User: The target is the ATP synthase epsilon chain from Hyphomicrobiales.

Target sequence: MAQAFSFELVSPERLVLSESCTSVVVPGLDGFFTVLKDHSPVIASISPGVLEAEMEDGSKRDIYVRGGFADVANSGLKVLVEQALPIDELDHDKVAQLIKDAEEDVADAQSDDVRNEADLRLSRLHKLQAAVSK

Starting minibinder: SDNYDLIPLSEEELRRLHKDLRAAVKEAITSPEFDRELVIRLNRAYVAGFRGGPKDLKEGEEVVFEVKGEPYAVVKRDGKPKVFRARPKQ

This is the structural model for those sequences.
């Protein structure tokens, strides 16, 4: 029996989601992890990737996220990111532009840390591109 | 702006504000009294002023925010975001 918890997803433009969920799979820096009702409190950094949320009504939301963190608390899950793009709002052209931007960031990187972050993001965007194409 | 005089910040003041705003964003999202409007405003100011986004900030648009009781603004001018101290007009 799945219990619900509050999920808030915040981007610089808007509150992307503010709904009750039964599970959220978060792309953490150390690997994805699943948040359920009563998950232990944690703050985790976000790796570029697709966040998967199952809503209380059984519907599912897939959202590309990067650049932020997840705060798992007794009151619910809050995720704050530099970019959030619902998958159903993406098309091939938009994903191609995200890939081009990441390639430019790799080429322009001034340090290994910056380049490694951009390389990771580029790798994850290629996976996203395959998902949108299907 | 109509309500504020915008005063330039030194490089040292910008570095301090960058650190303090990032901390304010983290505090706002982790607060038990989650204030959605505050979190959105602070995150937008942070990303616009210090992280190279968001792209939907319009020319001349101001994002006014407060850190440690002091008002600031991010304003897009000539296609680039700039950060100012905001002082209320008398």

Every structure and outcome here is a prediction, and nothing comes from a binding measurement.

The first step is R36V in the binder. What does it do?

Model: Arg36, on the binder's second helix, forms a salt bridge with the target's Glu8, lies against Leu15 and hydrogen-bonds to Ser18. With valine, predicted affinity falls. The variant has no reliable placement, though the loss of those polar contacts is a plausible cause. The starting design remains the parent, the best design so far, on which each edit is made.

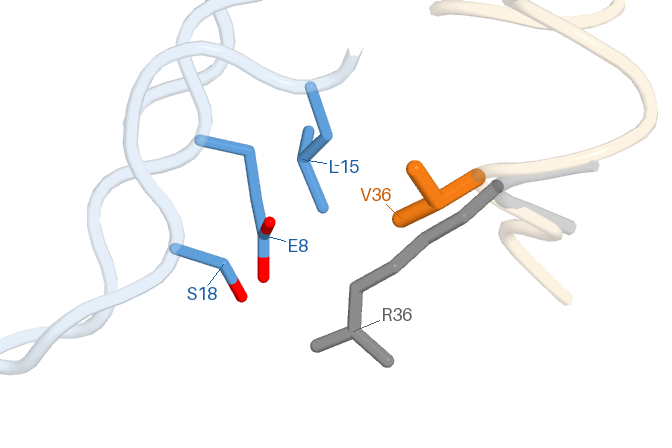
R36V overlaid on the parent's pose, with the old side chain gray, the new one orange, and target Glu8, Leu15 and Ser18 blue. The close-ups each come from a single predicted structure, whose polar contacts are dashed; only those that persist from model to model count as bonds in the text.

User: What about V25L?

Model: Val25, on the first helix, touches target Leu80. Predicted affinity stays about the same, so the edit is not kept. Leucine meets the same residue, and its extra carbon seems to add little.

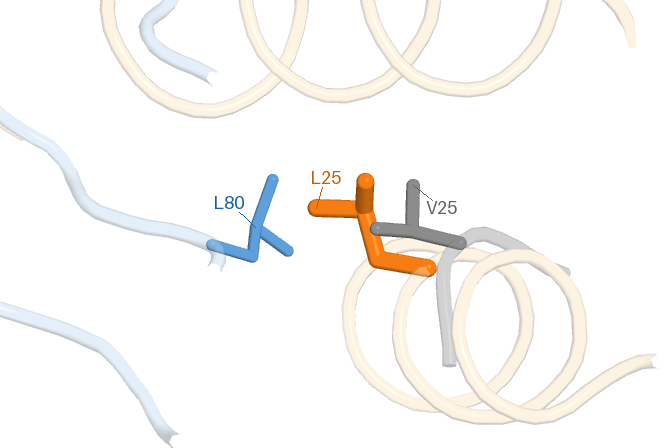
V25L beside target Leu80.

User: And I29W, R36N and R44I together?

Model: Ile29, on the first helix, rests against target Phe69, Lys78 and Leu80. Arg36 pairs with target Glu8, and Arg44, on the second helix, touches target Pro12 and hydrogen-bonds to its backbone. Predicted affinity falls sharply, and the parent stands. No dependable complex emerges. Tryptophan's bulk or the loss of either arginine could be responsible.

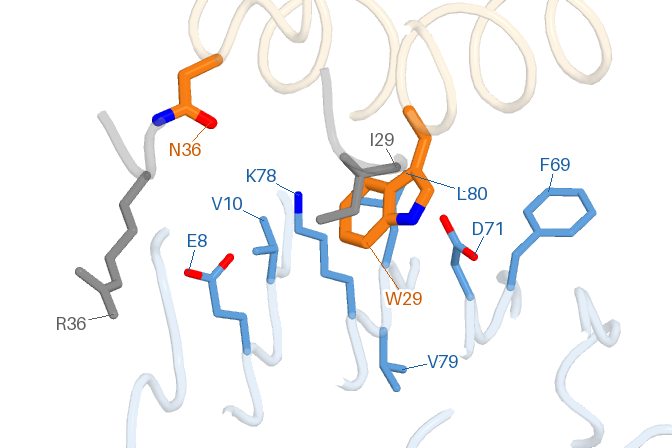
I29W and R36N near target Glu8, Phe69, Lys78 and Leu80.

User: What happens with I29D alone?

Model: This replaces the isoleucine lying among target Phe69, Lys78 and Leu80. The result is a large fall in predicted affinity, and the edit is dropped. The new contacts are uncertain, but a carboxylate would probably give up water at a high cost on this largely nonpolar patch.

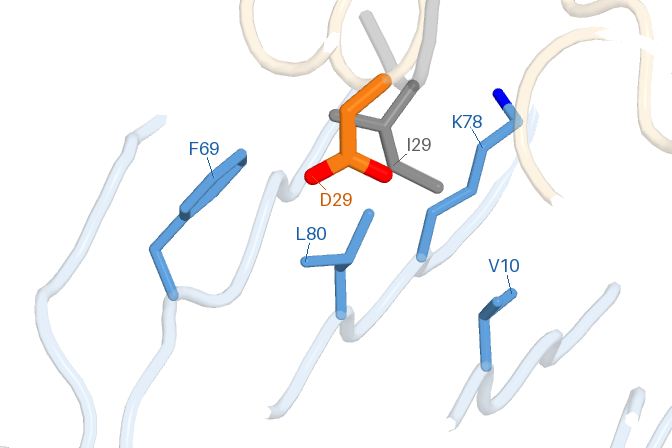
I29D on the parent's pose, with target Phe69, Lys78 and Leu80.

User: How does N43F fare?

Model: Asn43, on the second helix, touches target Leu80 and hydrogen-bonds to the backbone of Val81. Predicted affinity hardly moves, and the parent keeps asparagine. The ring lies against target Pro12, Leu80 and Val81, while a few contacts elsewhere come and go. Added packing may roughly repay the lost hydrogen bond.

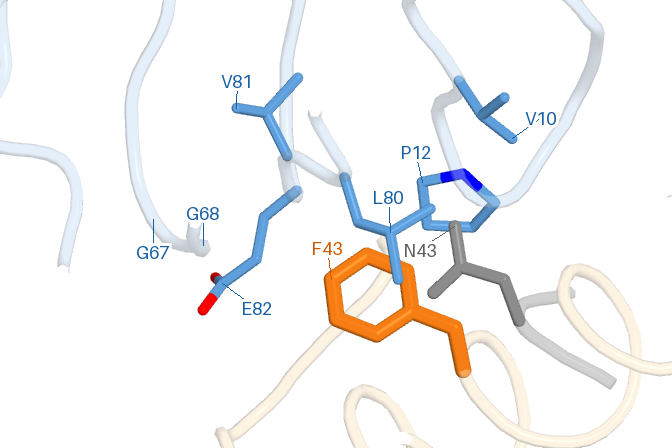
N43F among target Pro12, Leu80 and Val81.

User: What do F34N, R44W and D56R do in combination?

Model: Phe34, in the loop between the helices, leans on target Glu8 and Lys78. Arg44 bonds to the backbone of target Pro12, and Asp56, in a later loop, sits near the like-charged target Glu13. Predicted affinity falls, so none is kept. With no trustworthy structure, one can only suggest that losses at 34 or 44 outweigh any relief of charge repulsion.

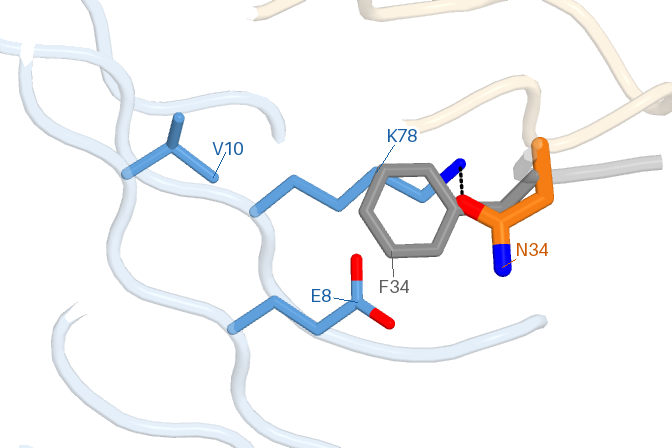
F34N with target Glu8, Val10 and Lys78.

User: And V39W?

Model: Val39, on the second helix, meets target Val10. Tryptophan sends predicted affinity far down and is set aside. The variant cannot be placed with confidence; the likely trouble is an indole too large for the space between helix and target strand.

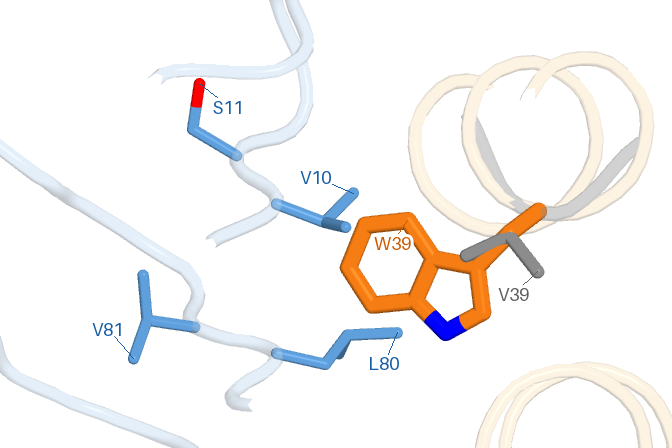
V39W on the parent's pose, near target Val10 and Leu80.

User: What does R44K change?

Model: Arg44 both rests on target Pro12 and bonds to its backbone. Predicted affinity is essentially level, leaving the parent as it is. Lysine keeps the packing without the hydrogen bond, which suggests that this bond contributes little.

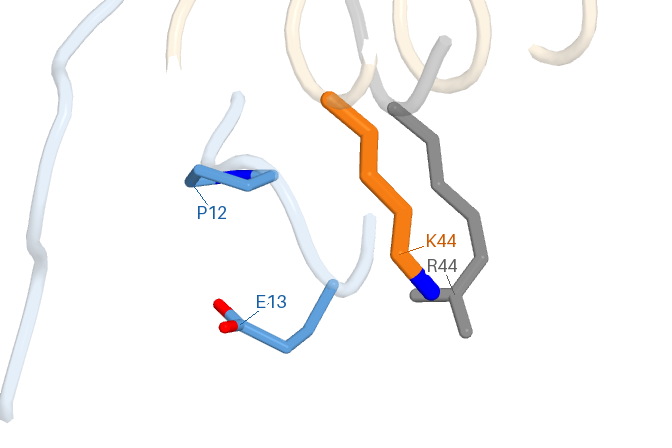
R44K beside target Pro12 and Glu13.

User: The next step combines I29T, I40Q and N43S. What follows?

Model: Ile29 covers the patch around target Phe69, Ile40 on the second helix touches target Arg14 and Leu15, and Asn43 contacts target Leu80 and Val81. Predicted affinity falls steeply, and all three are discarded. The binding geometry is unresolved. Making two nonpolar contacts polar probably hurts, but this step cannot divide the blame.

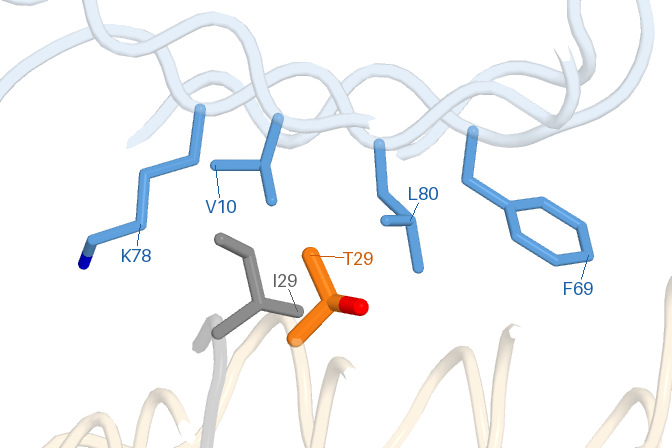
I29T with target Phe69, Lys78 and Leu80.

User: What about N43I?

Model: Again the edit removes the amide that bonds to the backbone of target Val81. Predicted affinity falls a long way, so Asn43 stays. No reliable complex shows why. Since phenylalanine is tolerated in this parent, the missing bond alone seems insufficient, and isoleucine's branching close to the backbone may fit poorly.

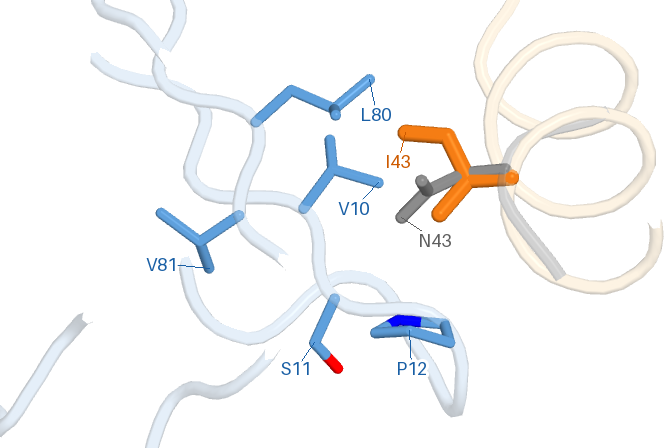
N43I on the parent's pose, near target Pro12, Leu80 and Val81.

User: And I40D?

Model: Ile40 lies against target Arg14 and Leu15. Aspartate brings a heavy fall in predicted affinity and is not kept. Its contacts cannot be read with confidence, but the site appears to need nonpolar surface more than a charge partner for that arginine.

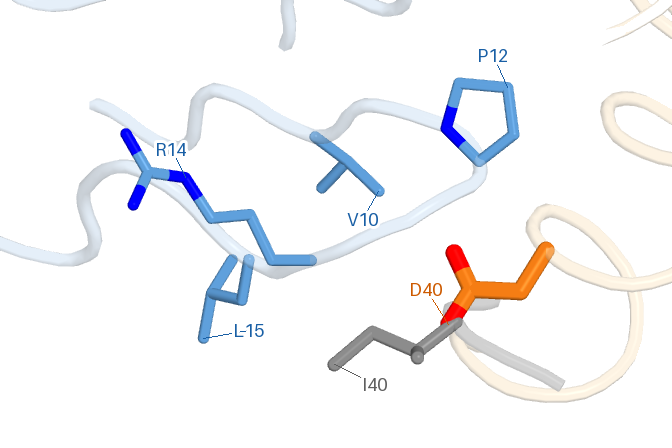
I40D near target Val10, Arg14 and Leu15.

User: What does F34Y do?

Model: The Phe34 ring rests on target Glu8 and Lys78. Predicted affinity rises, and this variant becomes the parent. Tyrosine preserves both contacts and adds a hydrogen bond to Glu8. The gain probably comes from giving the carboxylate a hydroxyl partner at no cost in ring packing.

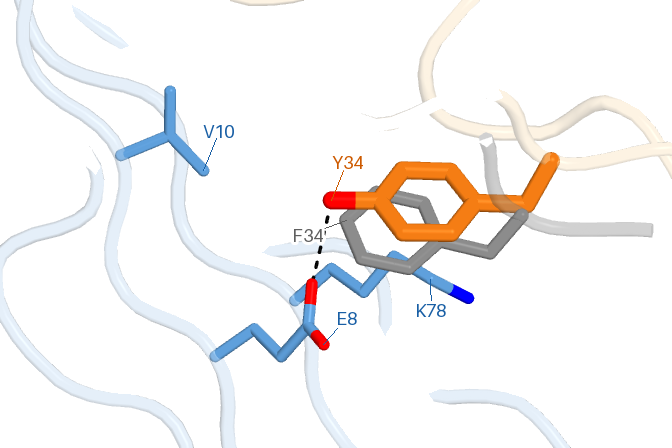
F34Y with target Glu8, Val10 and Lys78.

User: How about K26W, V47Y and R51N?

Model: Lys26, on the first helix, touches target Phe69. Val47, on the second, meets target Pro12 and Glu82, and Arg51, in the following loop, forms a salt bridge with that glutamate. Predicted affinity falls greatly, and the parent is unchanged. The arrangement of the complex is uncertain; crowding by either aromatic ring and loss of the salt bridge are all candidates.

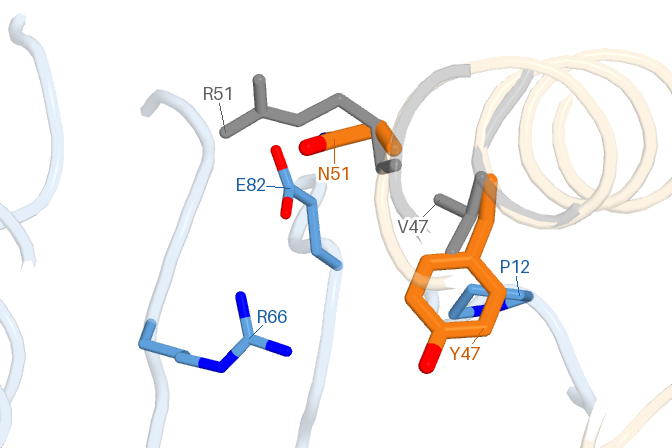
V47Y and R51N on the parent's pose, with target Pro12, Arg66 and Glu82.

User: And I29F?

Model: Ile29 still sits against target Phe69, Lys78 and Leu80. Predicted affinity rises sharply, and Phe29 joins Tyr34 in the parent. It retains those contacts, reaches target Asp71 and Val79, and makes a backbone hydrogen bond with Lys78. Target Leu80 also gains contact with binder Val39 and loses it with binder Val25. A flat ring seems to cover these strands more fully than isoleucine does, while preserving the nonpolar character that aspartate lacks.

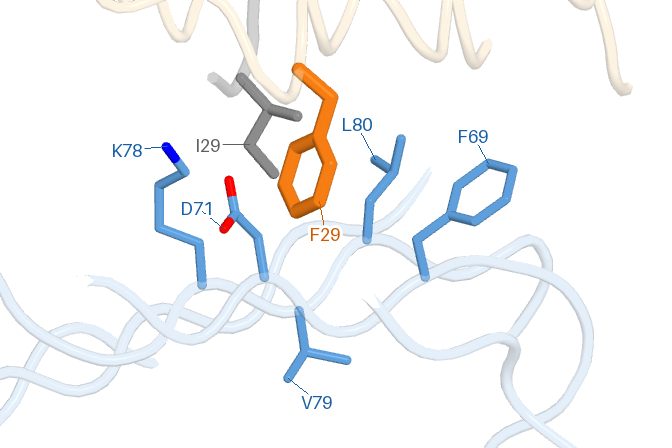
I29F among target Phe69, Asp71, Lys78, Val79 and Leu80.

User: What comes of T30G, Y34R and R51Y?

Model: In this parent, Thr30 on the first helix touches target Ile43, Tyr34 bonds to target Glu8, and Arg51 pairs with target Glu82. A steep fall in predicted affinity rules the set out. No dependable structure is available. Glycine may loosen the helix, and the other edits remove a ring contact and a salt bridge, but their effects cannot be separated.

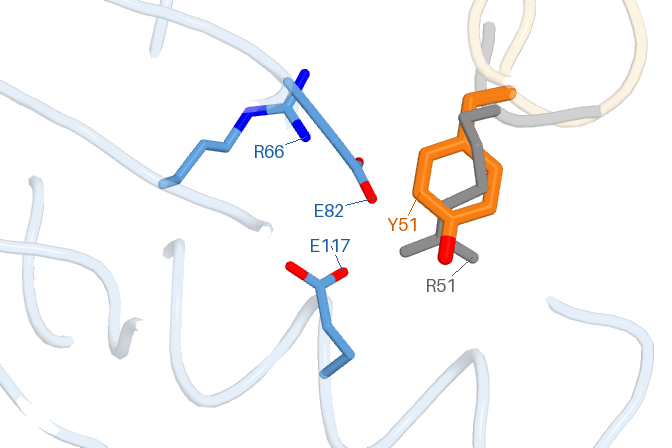
R51Y on the parent's pose, near target Arg66, Glu82 and Glu117.

User: What does R36V do on the current parent?

Model: Here Arg36 pairs with target Glu8 and touches Leu15. Predicted affinity holds about steady, and arginine is retained. Valine keeps only the Leu15 contact, with some reshuffling around binder positions 29, 30 and 39. The same edit is costly in the starting design, so Tyr34 and Phe29 may make the salt bridge less necessary.

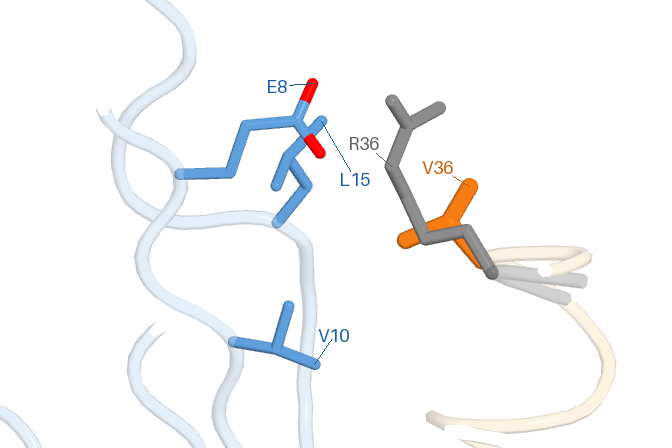
R36V with target Glu8, Val10 and Leu15.

User: And N43F on this parent?

Model: Asn43 still touches target Leu80 and bonds to the backbone of Val81. Predicted affinity falls, and the edit is left behind. The ring contacts target Pro12, Leu80, Val81 and Glu82 but cannot supply the hydrogen bond. The contacts do not explain why the earlier neutral trade now costs something; perhaps the interface has less freedom to adjust.

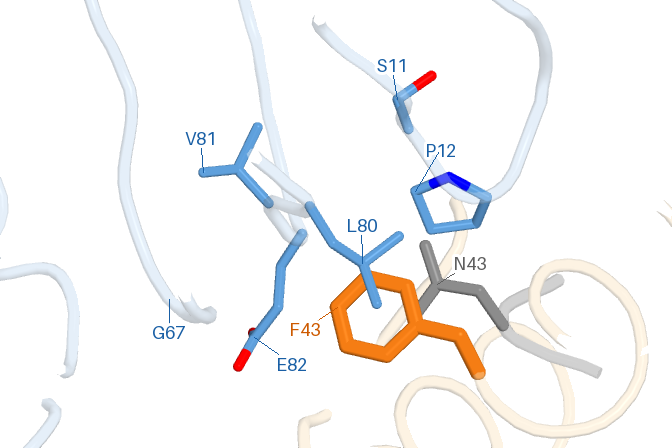
N43F among target Pro12, Leu80, Val81 and Glu82.

User: What about H18Y, P54R and D56L?

Model: His18, on the first helix, has no consistent target contact. In the loop, Pro54 touches target Pro12 and Glu13, and Asp56 lies against that same glutamate. Predicted affinity rises, and all three edits are carried forward. Tyr18 meets target Asp113, Arg54 forms salt bridges with target Glu104, Asp105 and Asp108, and Leu56 covers target Pro12 and Glu13. Better charge matching is a likely reason, with leucine taking over proline's packing, though no edit is tested alone.

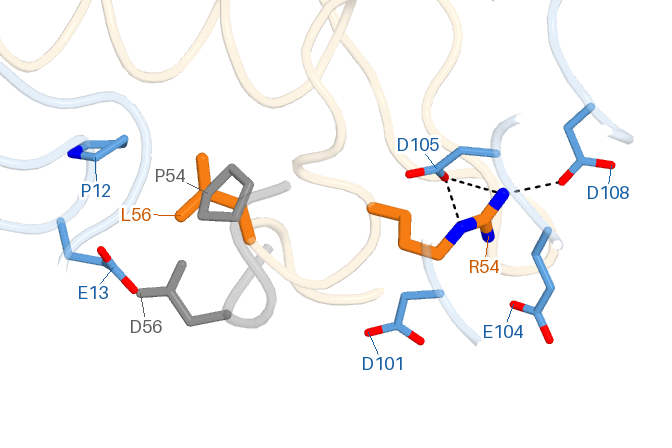
P54R and D56L, with the earlier binder overlaid on the new pose, near target Pro12, Glu13, Glu104, Asp105 and Asp108.

User: Which design comes out best, and what does this target want from a binder?

Model: The best carries H18Y, I29F, F34Y, P54R and D56L, with a confidently modelled interface and predicted affinity far above that of the start.

Its sequence: SDNYDLIPLSEEELRRLYKDLRAAVKEAFTSPEYDRELVIRLNRAYVAGFRGGRKLLKEGEEVVFEVKGEPYAVVKRDGKPKVFRARPKQ

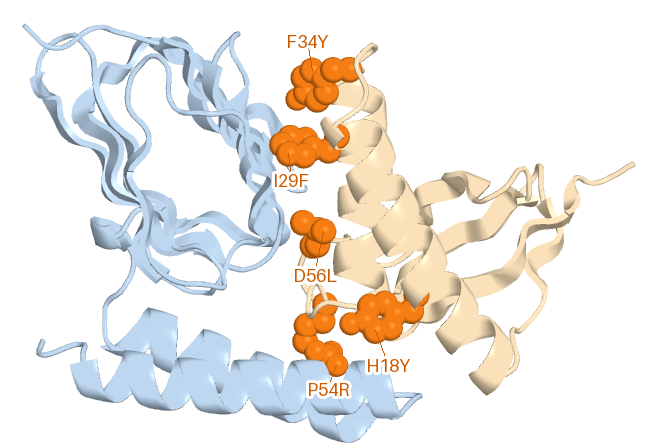
The final complex, with the target pale blue, the binder pale orange and side chains that differ from the start as orange spheres.

The predictions favor a nonpolar core laid across the target's strands. Phenylalanine at binder position 29, against target Phe69 and Leu80, gives the largest single gain. Compact Val39 and nonpolar Ile40 suit the surface around target Leu80 and Val10. Polar groups help where they have a partner: Tyr34 with target Glu8, and Asn43 with the backbone of target Val81.

Around that core, the favored design answers acidic target residues with positive charge. Arg36 pairs with target Glu8, although it appears dispensable once Phe29 and Tyr34 are present. Arg51 meets target Glu82, Arg54 and Lys55 face the target's acidic helix from Asp101 to Asp108, and leucine at 56 avoids a like charge beside target Glu13. Support for these loop positions comes only from contacts and combined edits. Binder positions 25 and 44 accept conservative replacements.

The predictions disfavor aspartate at 29 or 40, tryptophan at 39 and isoleucine at 43. Phenylalanine at 43 is also best avoided once Phe29 and Tyr34 are in place, even though it touches more of the target.